User: The target is a plasmid stabilization protein from Sphingobacteriaceae. Its site combines greasy helical side chains with a strand bearing exposed backbone and an acidic group, so a nanobody has to cover nonpolar surface while satisfying polar neighbours.

Target: MEFEIIWTKKALTTFNDRIEYLQIHFNEKEIFHFTQRVSKTLNTIKYNPLIFRKSQILNNVYNGLIIKQVSVIYRVKDDSNLIELLAFIDNRQKPNKRLS

Starting nanobody: QVQLQESGGGLVQAGDSLRLSCAASGRISYAGAMGWFRQAPGKEREFVAGISGLDGSTHYADFVKGRFTISRDNVKNTVYLQMNSLKPEDTAVYYCAAGETDSSFTREEYLDYWGQGTQVTVSS

Modelled complex:
């Protein structure tokens, strides 16, 4: 049974923040590239939720690489076959600030 | 915020085709989804078809695969449902729905916006 992906409000907000950054500084081609990379990573997580690096701080939380500059932080809820997207983060930030 | 307006419903004969349209009053999030649900008299509303905003992937309920096709025009903020080989059991009010994310958009509790519905009636 494949996992079901659920977006939290923080994940949506931080995703939209990245989209806004791309709208201001780049164009629709870069936005499309980014959304395709997001889709690819979420699909990987759906079928192999433990493939990415595990958080050293938060239980059952993982860091899924989207692009060099952006990762998605997600929690695996194995007992309900759910994956919660927690936030999209800037990989240049210090690790403990990304998950506080 | 976002208003959804369905059109294209009507009365047809079994075996006929119809194309439903749903226009959105503004842009749904790039992470969002749009789709169609239907409710026959005396039944609960059920998922028909959906399309993800991230990559344009489509999903169909088992009962409509092969007969219906969902598509989207991002310029017009419009989603379409092409319904072919219609059967009397397809008779229902068809609702357009949209969500700010594609979280489980086959389930109505994850959809944020709903149209008023358009009637499709398929006679024998």
């Amino acid at each position: 049974m494949e996992f079901e992906i659920i977006w939290t409000k923080k994940a949506l907000t931080t995703f939209n923040d990245r989209i806004e950054y791309l709208q201001i500084h780049f164009n629709e081609k870069e936005i499309f590239h980014f959304t395709q990379r997001v889709s690819k990573t979420l699909n990987t997580i759906k079928y192999n939720p433990l493939i990415f690096r595990k958080s050293q701080i938060l239980n059952n939380v993982y860091n899924g690489l989207i692009i060099k500059q952006v990762s998605v932080i997600y929690r695996v809820k194995d007992d309900s076959n759910l994956i919660e997207l927690l936030a999209f983060i800037d990989n240049r930030q210090k690790p403990n600030k990304r998950l506080s | 915020q976002v208003q959804l307006q369905e059109s294209g419903g009507g009365l047809v004969q079994a075996g006929d085709s119809l194309r439903l349209s749903c226009a959105a009053s503004g842009r749904i999030s790039y992470a969002g989804a749009m789709g169609w649900f239907r409710q026959a008299p005396g039944k609960e509303r059920e998922f028909v078809a959906g399309i993800s905003g991230l990559d344009g992937s489509t999903h169909y309920a088992d009962f409509v695969k092969g007969r219906f096709t969902i598509s989207r025009d991002n310029v017009k903020n419009t989603v379409y449902l092409q319904m072919n080989s219609l059967k009397p059991e397809d008779t229902a009010v068809y609702y357009c729905a949209a969500g700010e994310t594609d979280s489980s958009f086959t389930r109505e509790e994850y959809l944020d916006y709903w149209g008023q519905g358009t009637q499709v009636t398929v006679s024998s």

Advisor: All structures and outcomes here are computed, and none is confirmed by experiment. Numbering is sequential along each chain, not an antibody scheme. The nanobody's CDR1 and CDR2 loops mainly face the target's helices, while CDR3 runs along the strand from Glu4 to Trp7. Each step mutates the incumbent, the best design so far, and is compared with it.

User: How does tyrosine 30 to aspartate, in CDR1, affect complex formation?

Advisor: It is predicted to be strongly disfavoured. Tyr30 nestles among the target's Phe15, Ile19, Ile31 and Thr35 and hydrogen-bonds to its Glu28. The variant has no reliable placement, plausibly because aspartate puts a short, charged group on an oily patch near another acid.

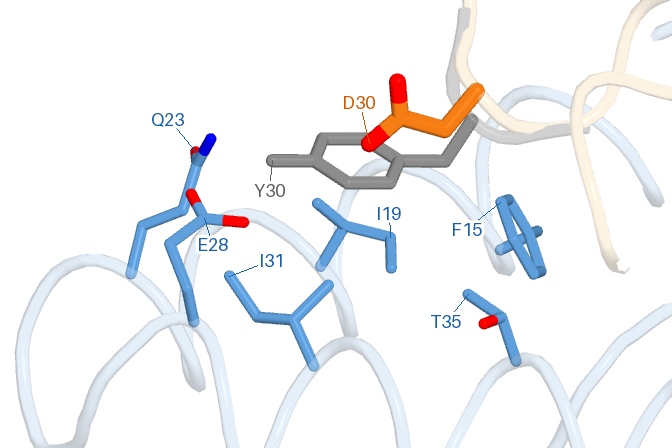
Tyrosine 30 to aspartate, laid onto the earlier pose near target Phe15, Ile19 and Ile31, with the old side chain gray, the new orange and the target blue. Each close-up shows one of several predicted models, with close polar atoms joined by dashes; the text follows the consensus of the predictions, so the two can differ.

User: Is leucine 54 to serine with aspartate 55 to glycine, in CDR2, an improvement?

Advisor: No, it is predicted to be much worse, with no dependable pose. Leu54 covers the target's Phe15, Thr35 and Val38, and Asp55 hydrogen-bonds to its Ser39. The smaller replacements would give up both nonpolar cover and a polar link, so either could be responsible.

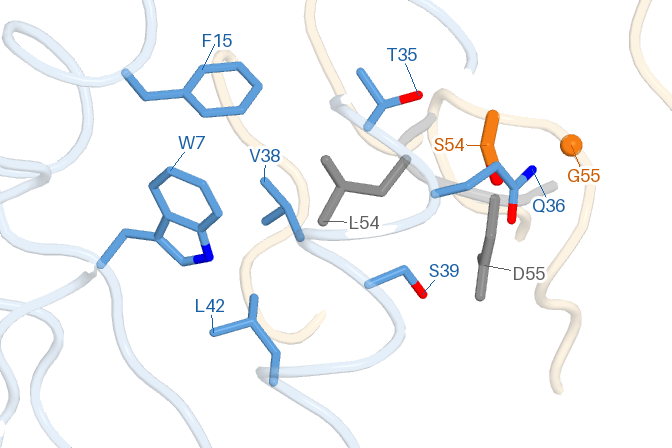
Leucine 54 to serine and aspartate 55 to glycine, overlaid on the earlier pose near target Phe15, Thr35 and Ser39.

User: Should serine 103 to isoleucine with serine 104 to threonine, in CDR3, enhance or reduce affinity?

Advisor: They are expected to reduce it sharply. Ser103 touches the target's Ile6 and hydrogen-bonds to its Trp7 backbone, while Ser104 bonds to its Glu4. The variant's position is uncertain. Isoleucine lacks a hydroxyl and both replacements add bulk, but their effects cannot be separated.

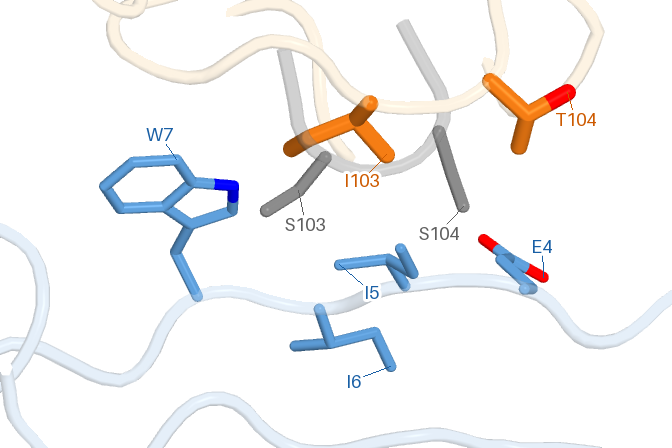
Serine 103 to isoleucine and serine 104 to threonine beside target Glu4 through Trp7.

User: Does tyrosine 30 to glycine with serine 103 to threonine strengthen or weaken binding?

Advisor: The pair is predicted to weaken it greatly, leaving no trustworthy pose. Glycine removes the whole ring from the target's helical patch, whereas threonine keeps a hydroxyl for the strand. The lost ring is the likelier cause, though this step alone cannot show that.

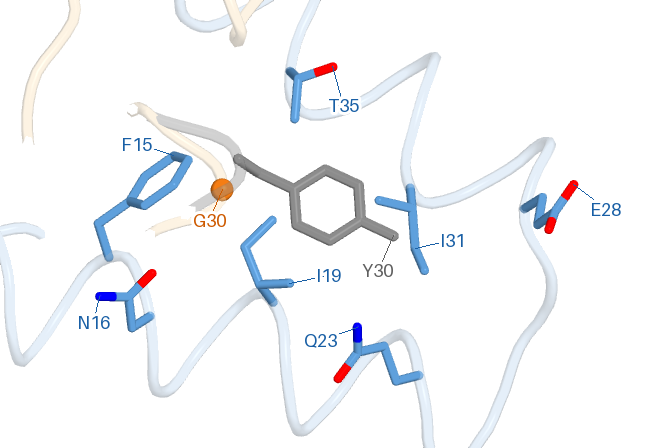
Tyrosine 30 to glycine near target Phe15, Ile19 and Ile31.

User: Can I order aspartate 55 to glutamine with serine 103 to tryptophan without losing binding?

Advisor: No, predicted binding drops steeply, and the complex is poorly defined. Glutamine could in principle replace Asp55's bond to the target's Ser39. Tryptophan puts a large ring where a small hydroxyl meets the target's backbone, which may crowd the strand.

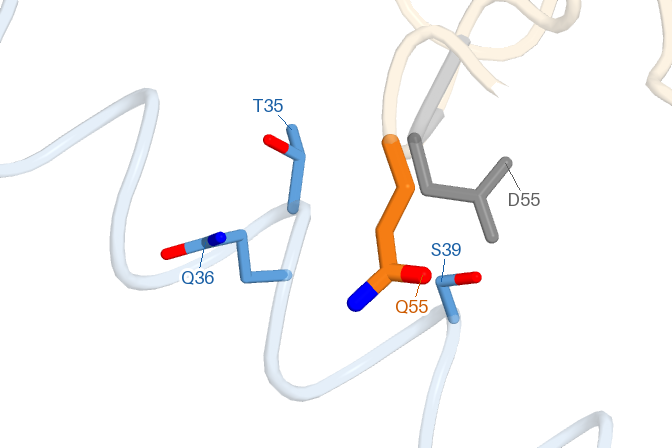
Aspartate 55 to glutamine near target Thr35, Gln36 and Ser39.

User: What does alanine 31 to leucine, in CDR1, do to complex formation?

Advisor: Complex formation is predicted to be heavily disfavoured. Ala31's methyl group sits against the target's Trp7 and Phe15, and with leucine no convincing arrangement emerges. The chemistry suits aromatic neighbours, so the likely problem is lack of room.

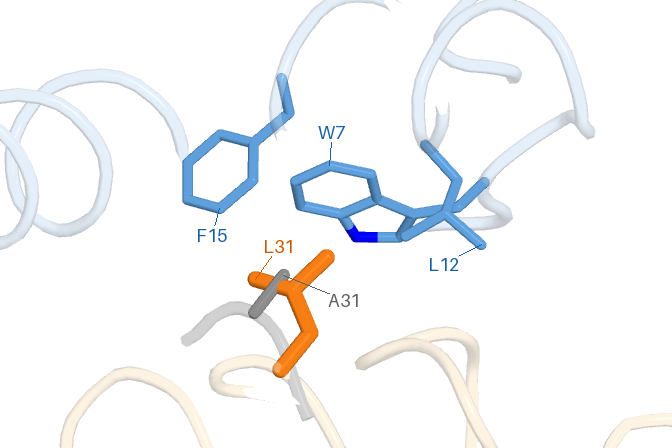
Alanine 31 to leucine beside target Trp7, Leu12 and Phe15.

User: Is serine 103 to threonine alone an improvement?

Advisor: No, it is predicted to be on par, so Ser103 stays. Threonine hydrogen-bonds to the backbone of the target's Ile5 instead of Trp7 and rests against Ile5 and Ile6, while the nanobody's Leu54 picks up target Ser39. This tolerance points to Gly30 as the problem in the earlier pairing.

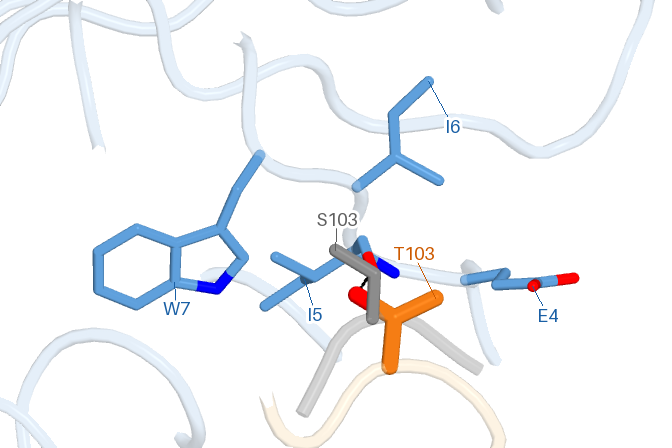
Serine 103 to threonine along target Glu4 through Trp7.

User: Is glutamate 100 to isoleucine, in CDR3, enhancing or reducing?

Advisor: It is expected to be neither, and the incumbent stands. Glu100 only grazes the target's Leu12, whereas isoleucine makes a real nonpolar contact. However, the nanobody's Ser29 loses its hydrogen bond to target Asn16, which may cancel the gain.

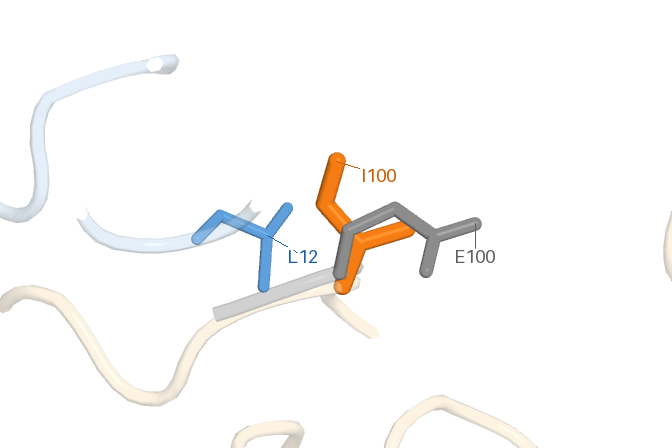
Glutamate 100 to isoleucine beside target Leu12.

User: Does alanine 31 to valine with aspartate 55 to serine strengthen or weaken binding?

Advisor: They are predicted to weaken it. Val31 still meets the target's Trp7 and Phe15, but Ser55 hardly reaches its Ser39. The nanobody's Ser29 loses Asn16, and Tyr30 loses Phe15 and Glu28, despite new contacts from Leu54 and the Ser104 backbone. Valine may nudge CDR1 aside, although the lost Asp55 bond could also matter.

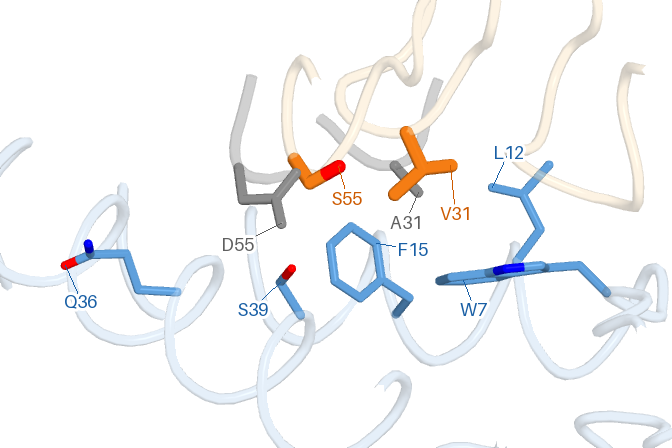
Alanine 31 to valine and aspartate 55 to serine near target Trp7, Phe15 and Ser39.

User: Can I safely order serine 29 to glutamate, in CDR1?

Advisor: No, binding is predicted to fall a long way. Ser29 hydrogen-bonds to the target's Asn16, and the variant cannot be placed with confidence. Losing that bond seems insufficient, since the Ile100 variant tolerates it, so glutamate's length or charge probably fits badly here.

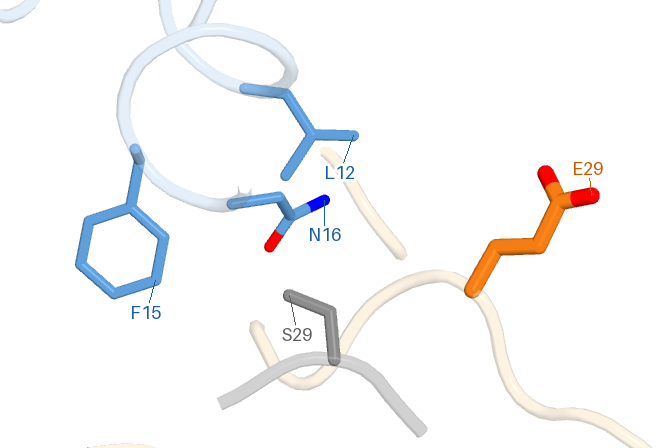
Serine 29 to glutamate, overlaid on the earlier pose near target Leu12, Phe15 and Asn16.

User: How do glycine 99 to alanine and glutamate 100 to glutamine, in CDR3, affect complex formation?

Advisor: It is predicted to be strongly favoured, and this variant becomes the incumbent. Position 99 has no stable target contact before or after, and Gln100, like glutamate, just brushes the target's Leu12. The nanobody's Ser103 trades its Ile6 contact and Trp7 backbone bond for a bond to the Ile5 backbone, and Ser104 sits less closely against Glu4. These contacts do not explain the gain. Alanine may stiffen the loop, but neither mutation is tested alone.

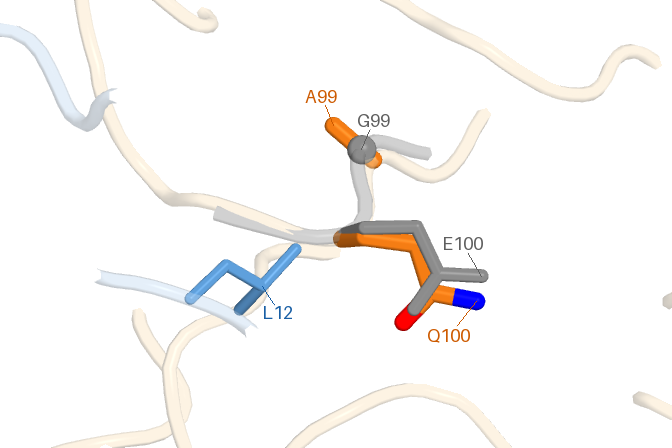
Glycine 99 to alanine and glutamate 100 to glutamine near target Leu12.

User: Does aspartate 55 to arginine with serine 103 to tryptophan improve on that?

Advisor: No, it is a large predicted step backward, without a reliable pose. Arginine reverses the charge facing the target's Ser39, and tryptophan removes the hydroxyl bonded to its Ile5 backbone. Both Trp103 variants fare badly, which suggests crowding, but both also alter position 55.

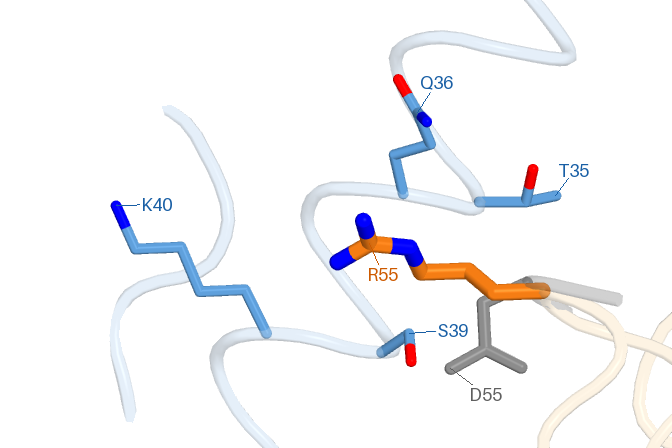
Aspartate 55 to arginine near target Gln36, Ser39 and Lys40.

User: Is serine 103 to threonine enhancing or reducing in this background?

Advisor: It is expected to be enhancing, and joins the incumbent. Threonine keeps the hydrogen bond to the target's Ile5 backbone and adds contact with its Glu4. The same mutation is neutral in the starting design, so its value apparently depends on how residues 99 and 100 set up the loop.

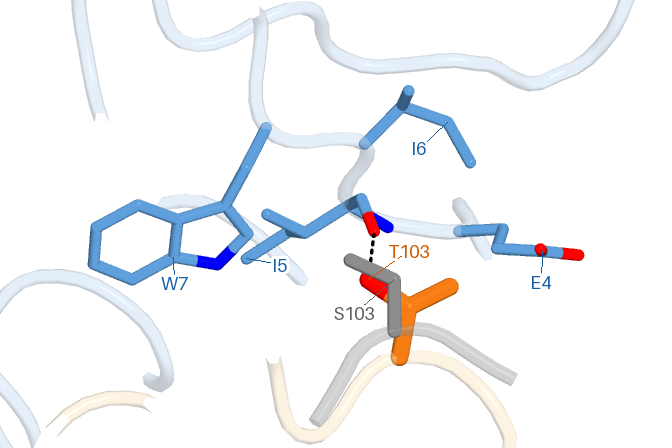
Serine 103 to threonine beside target Glu4, Ile5, Ile6 and Trp7.

User: Does glycine 53 to phenylalanine, in CDR2, with serine 104 to arginine strengthen or weaken binding?

Advisor: The pair is predicted to strengthen it, and both are carried forward. Gly53 skims the target's Thr35, while Phe53 finds no lasting partner. Arg104 replaces serine's hydrogen bond to target Glu4 with a salt bridge and lies against Glu4 and Ile6. The nanobody's Asp102 gains a hydrogen bond to Trp7, and Thr103 to that residue's backbone. In exchange, Leu54 loses its backbone bond to Thr35 and Asp55 leaves Ser39. A firmer hold on the strand seems to outweigh those losses.

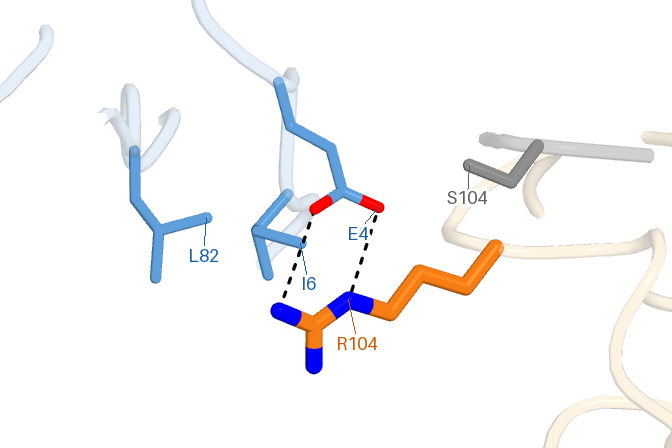
Serine 104 to arginine near target Glu4, Ile6 and Leu82.

User: Can I order threonine 101 to isoleucine, in CDR3, without worry?

Advisor: No, predicted binding drops substantially. Both side chains touch the target's Trp7 and Leu12, but the nanobody's Asp102 and Thr103 lose their bonds to Trp7, and Thr103 leaves Ile6. CDR2 regains its bonds to Thr35 and Ser39 without compensating. Threonine's smaller size or its hydroxyl may keep CDR3 seated.

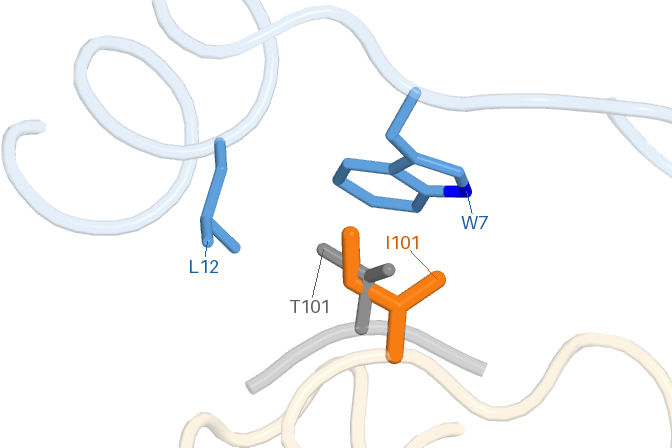
Threonine 101 to isoleucine beside target Trp7 and Leu12.

User: What do tyrosine 30 to isoleucine and arginine 104 to tyrosine do to complex formation?

Advisor: It is predicted to be markedly disfavoured. Ile30 keeps the target's Phe15, Ile19 and Thr35 but misses Ile31. Tyr104 still lies against target Glu4 and Ile6 but cannot form the salt bridge. Either loss could contribute.

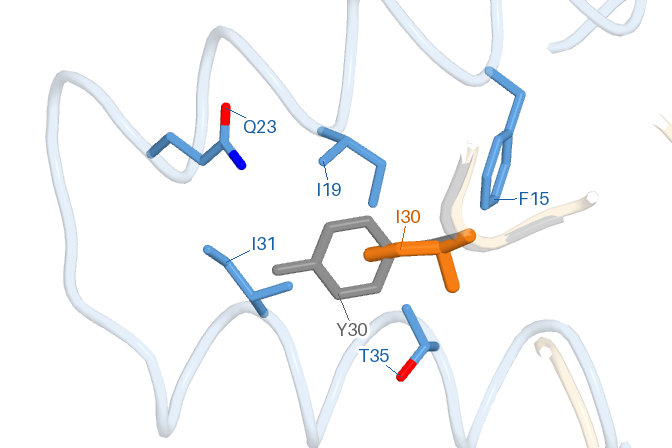
Tyrosine 30 to isoleucine near target Phe15, Ile19, Ile31 and Thr35.

User: Is arginine 104 to serine, keeping Phe53, an improvement?

Advisor: No, it is predicted to be worse. Serine scarcely reaches the target's Glu4, so the salt bridge and Ile6 contact go, along with the bonds from the nanobody's Asp102 and Thr103 to Trp7. Hydrogen bonds to target Glu28, Thr35 and Ser39 return without making up the difference. This isolates Arg104 as a contributor and leaves the value of Phe53 uncertain.

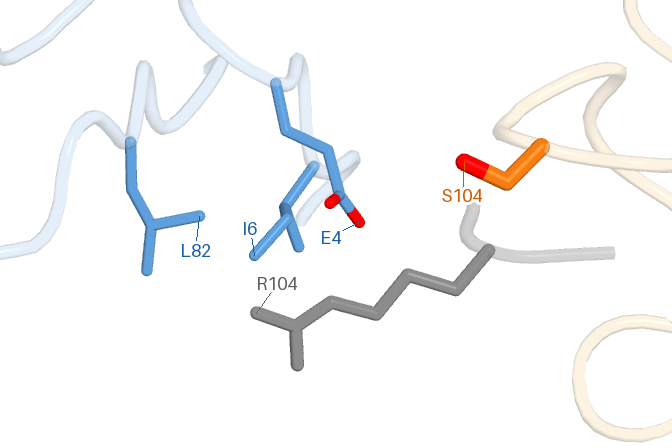
Arginine 104 to serine near target Glu4, Ile6 and Leu82.

User: Which design comes out best, and what does this target want?

Advisor: The best carries Phe53, Ala99, Gln100, Thr103 and Arg104. It is predicted to bind far better than the start, with a confidently modelled interface.

Final nanobody: QVQLQESGGGLVQAGDSLRLSCAASGRISYAGAMGWFRQAPGKEREFVAGISFLDGSTHYADFVKGRFTISRDNVKNTVYLQMNSLKPEDTAVYYCAAAQTDTRFTREEYLDYWGQGTQVTVSS

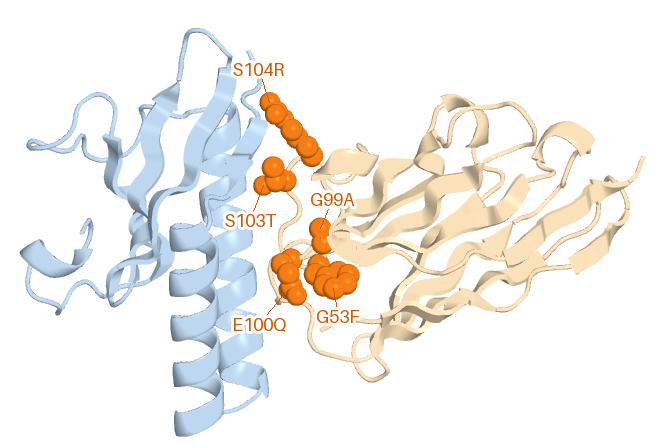
The whole final complex, target pale blue and nanobody pale orange, with side chains that differ from the start as orange spheres.

On the target's helices, the predictions favor a large aromatic at nanobody position 30, where tyrosine spans Phe15, Ile19, Ile31 and Thr35. Beside it, they favor a small Ala31 against Trp7 and Phe15, a small polar Ser29 at Asn16, and the nonpolar Leu54, though that position is never varied alone.

Along the target's strand, they favor Thr101 against Trp7 and Leu12, Asp102 bonded to Trp7, a compact hydroxyl-bearing Thr103 for the backbone, and a long, positive Arg104 for Glu4 and Ile6. Ala99 and Gln100 help as a pair, perhaps by shaping CDR3.

They disfavor acids at 29 and 30, extra bulk at 31, isoleucine at 101 and losing the arginine at 104. Large hydrophobic residues at 103 are also suspect. A greasier side chain is not enough here, and keeping CDR3 seated on the strand appears to matter more than preserving CDR2's hydrogen bonds.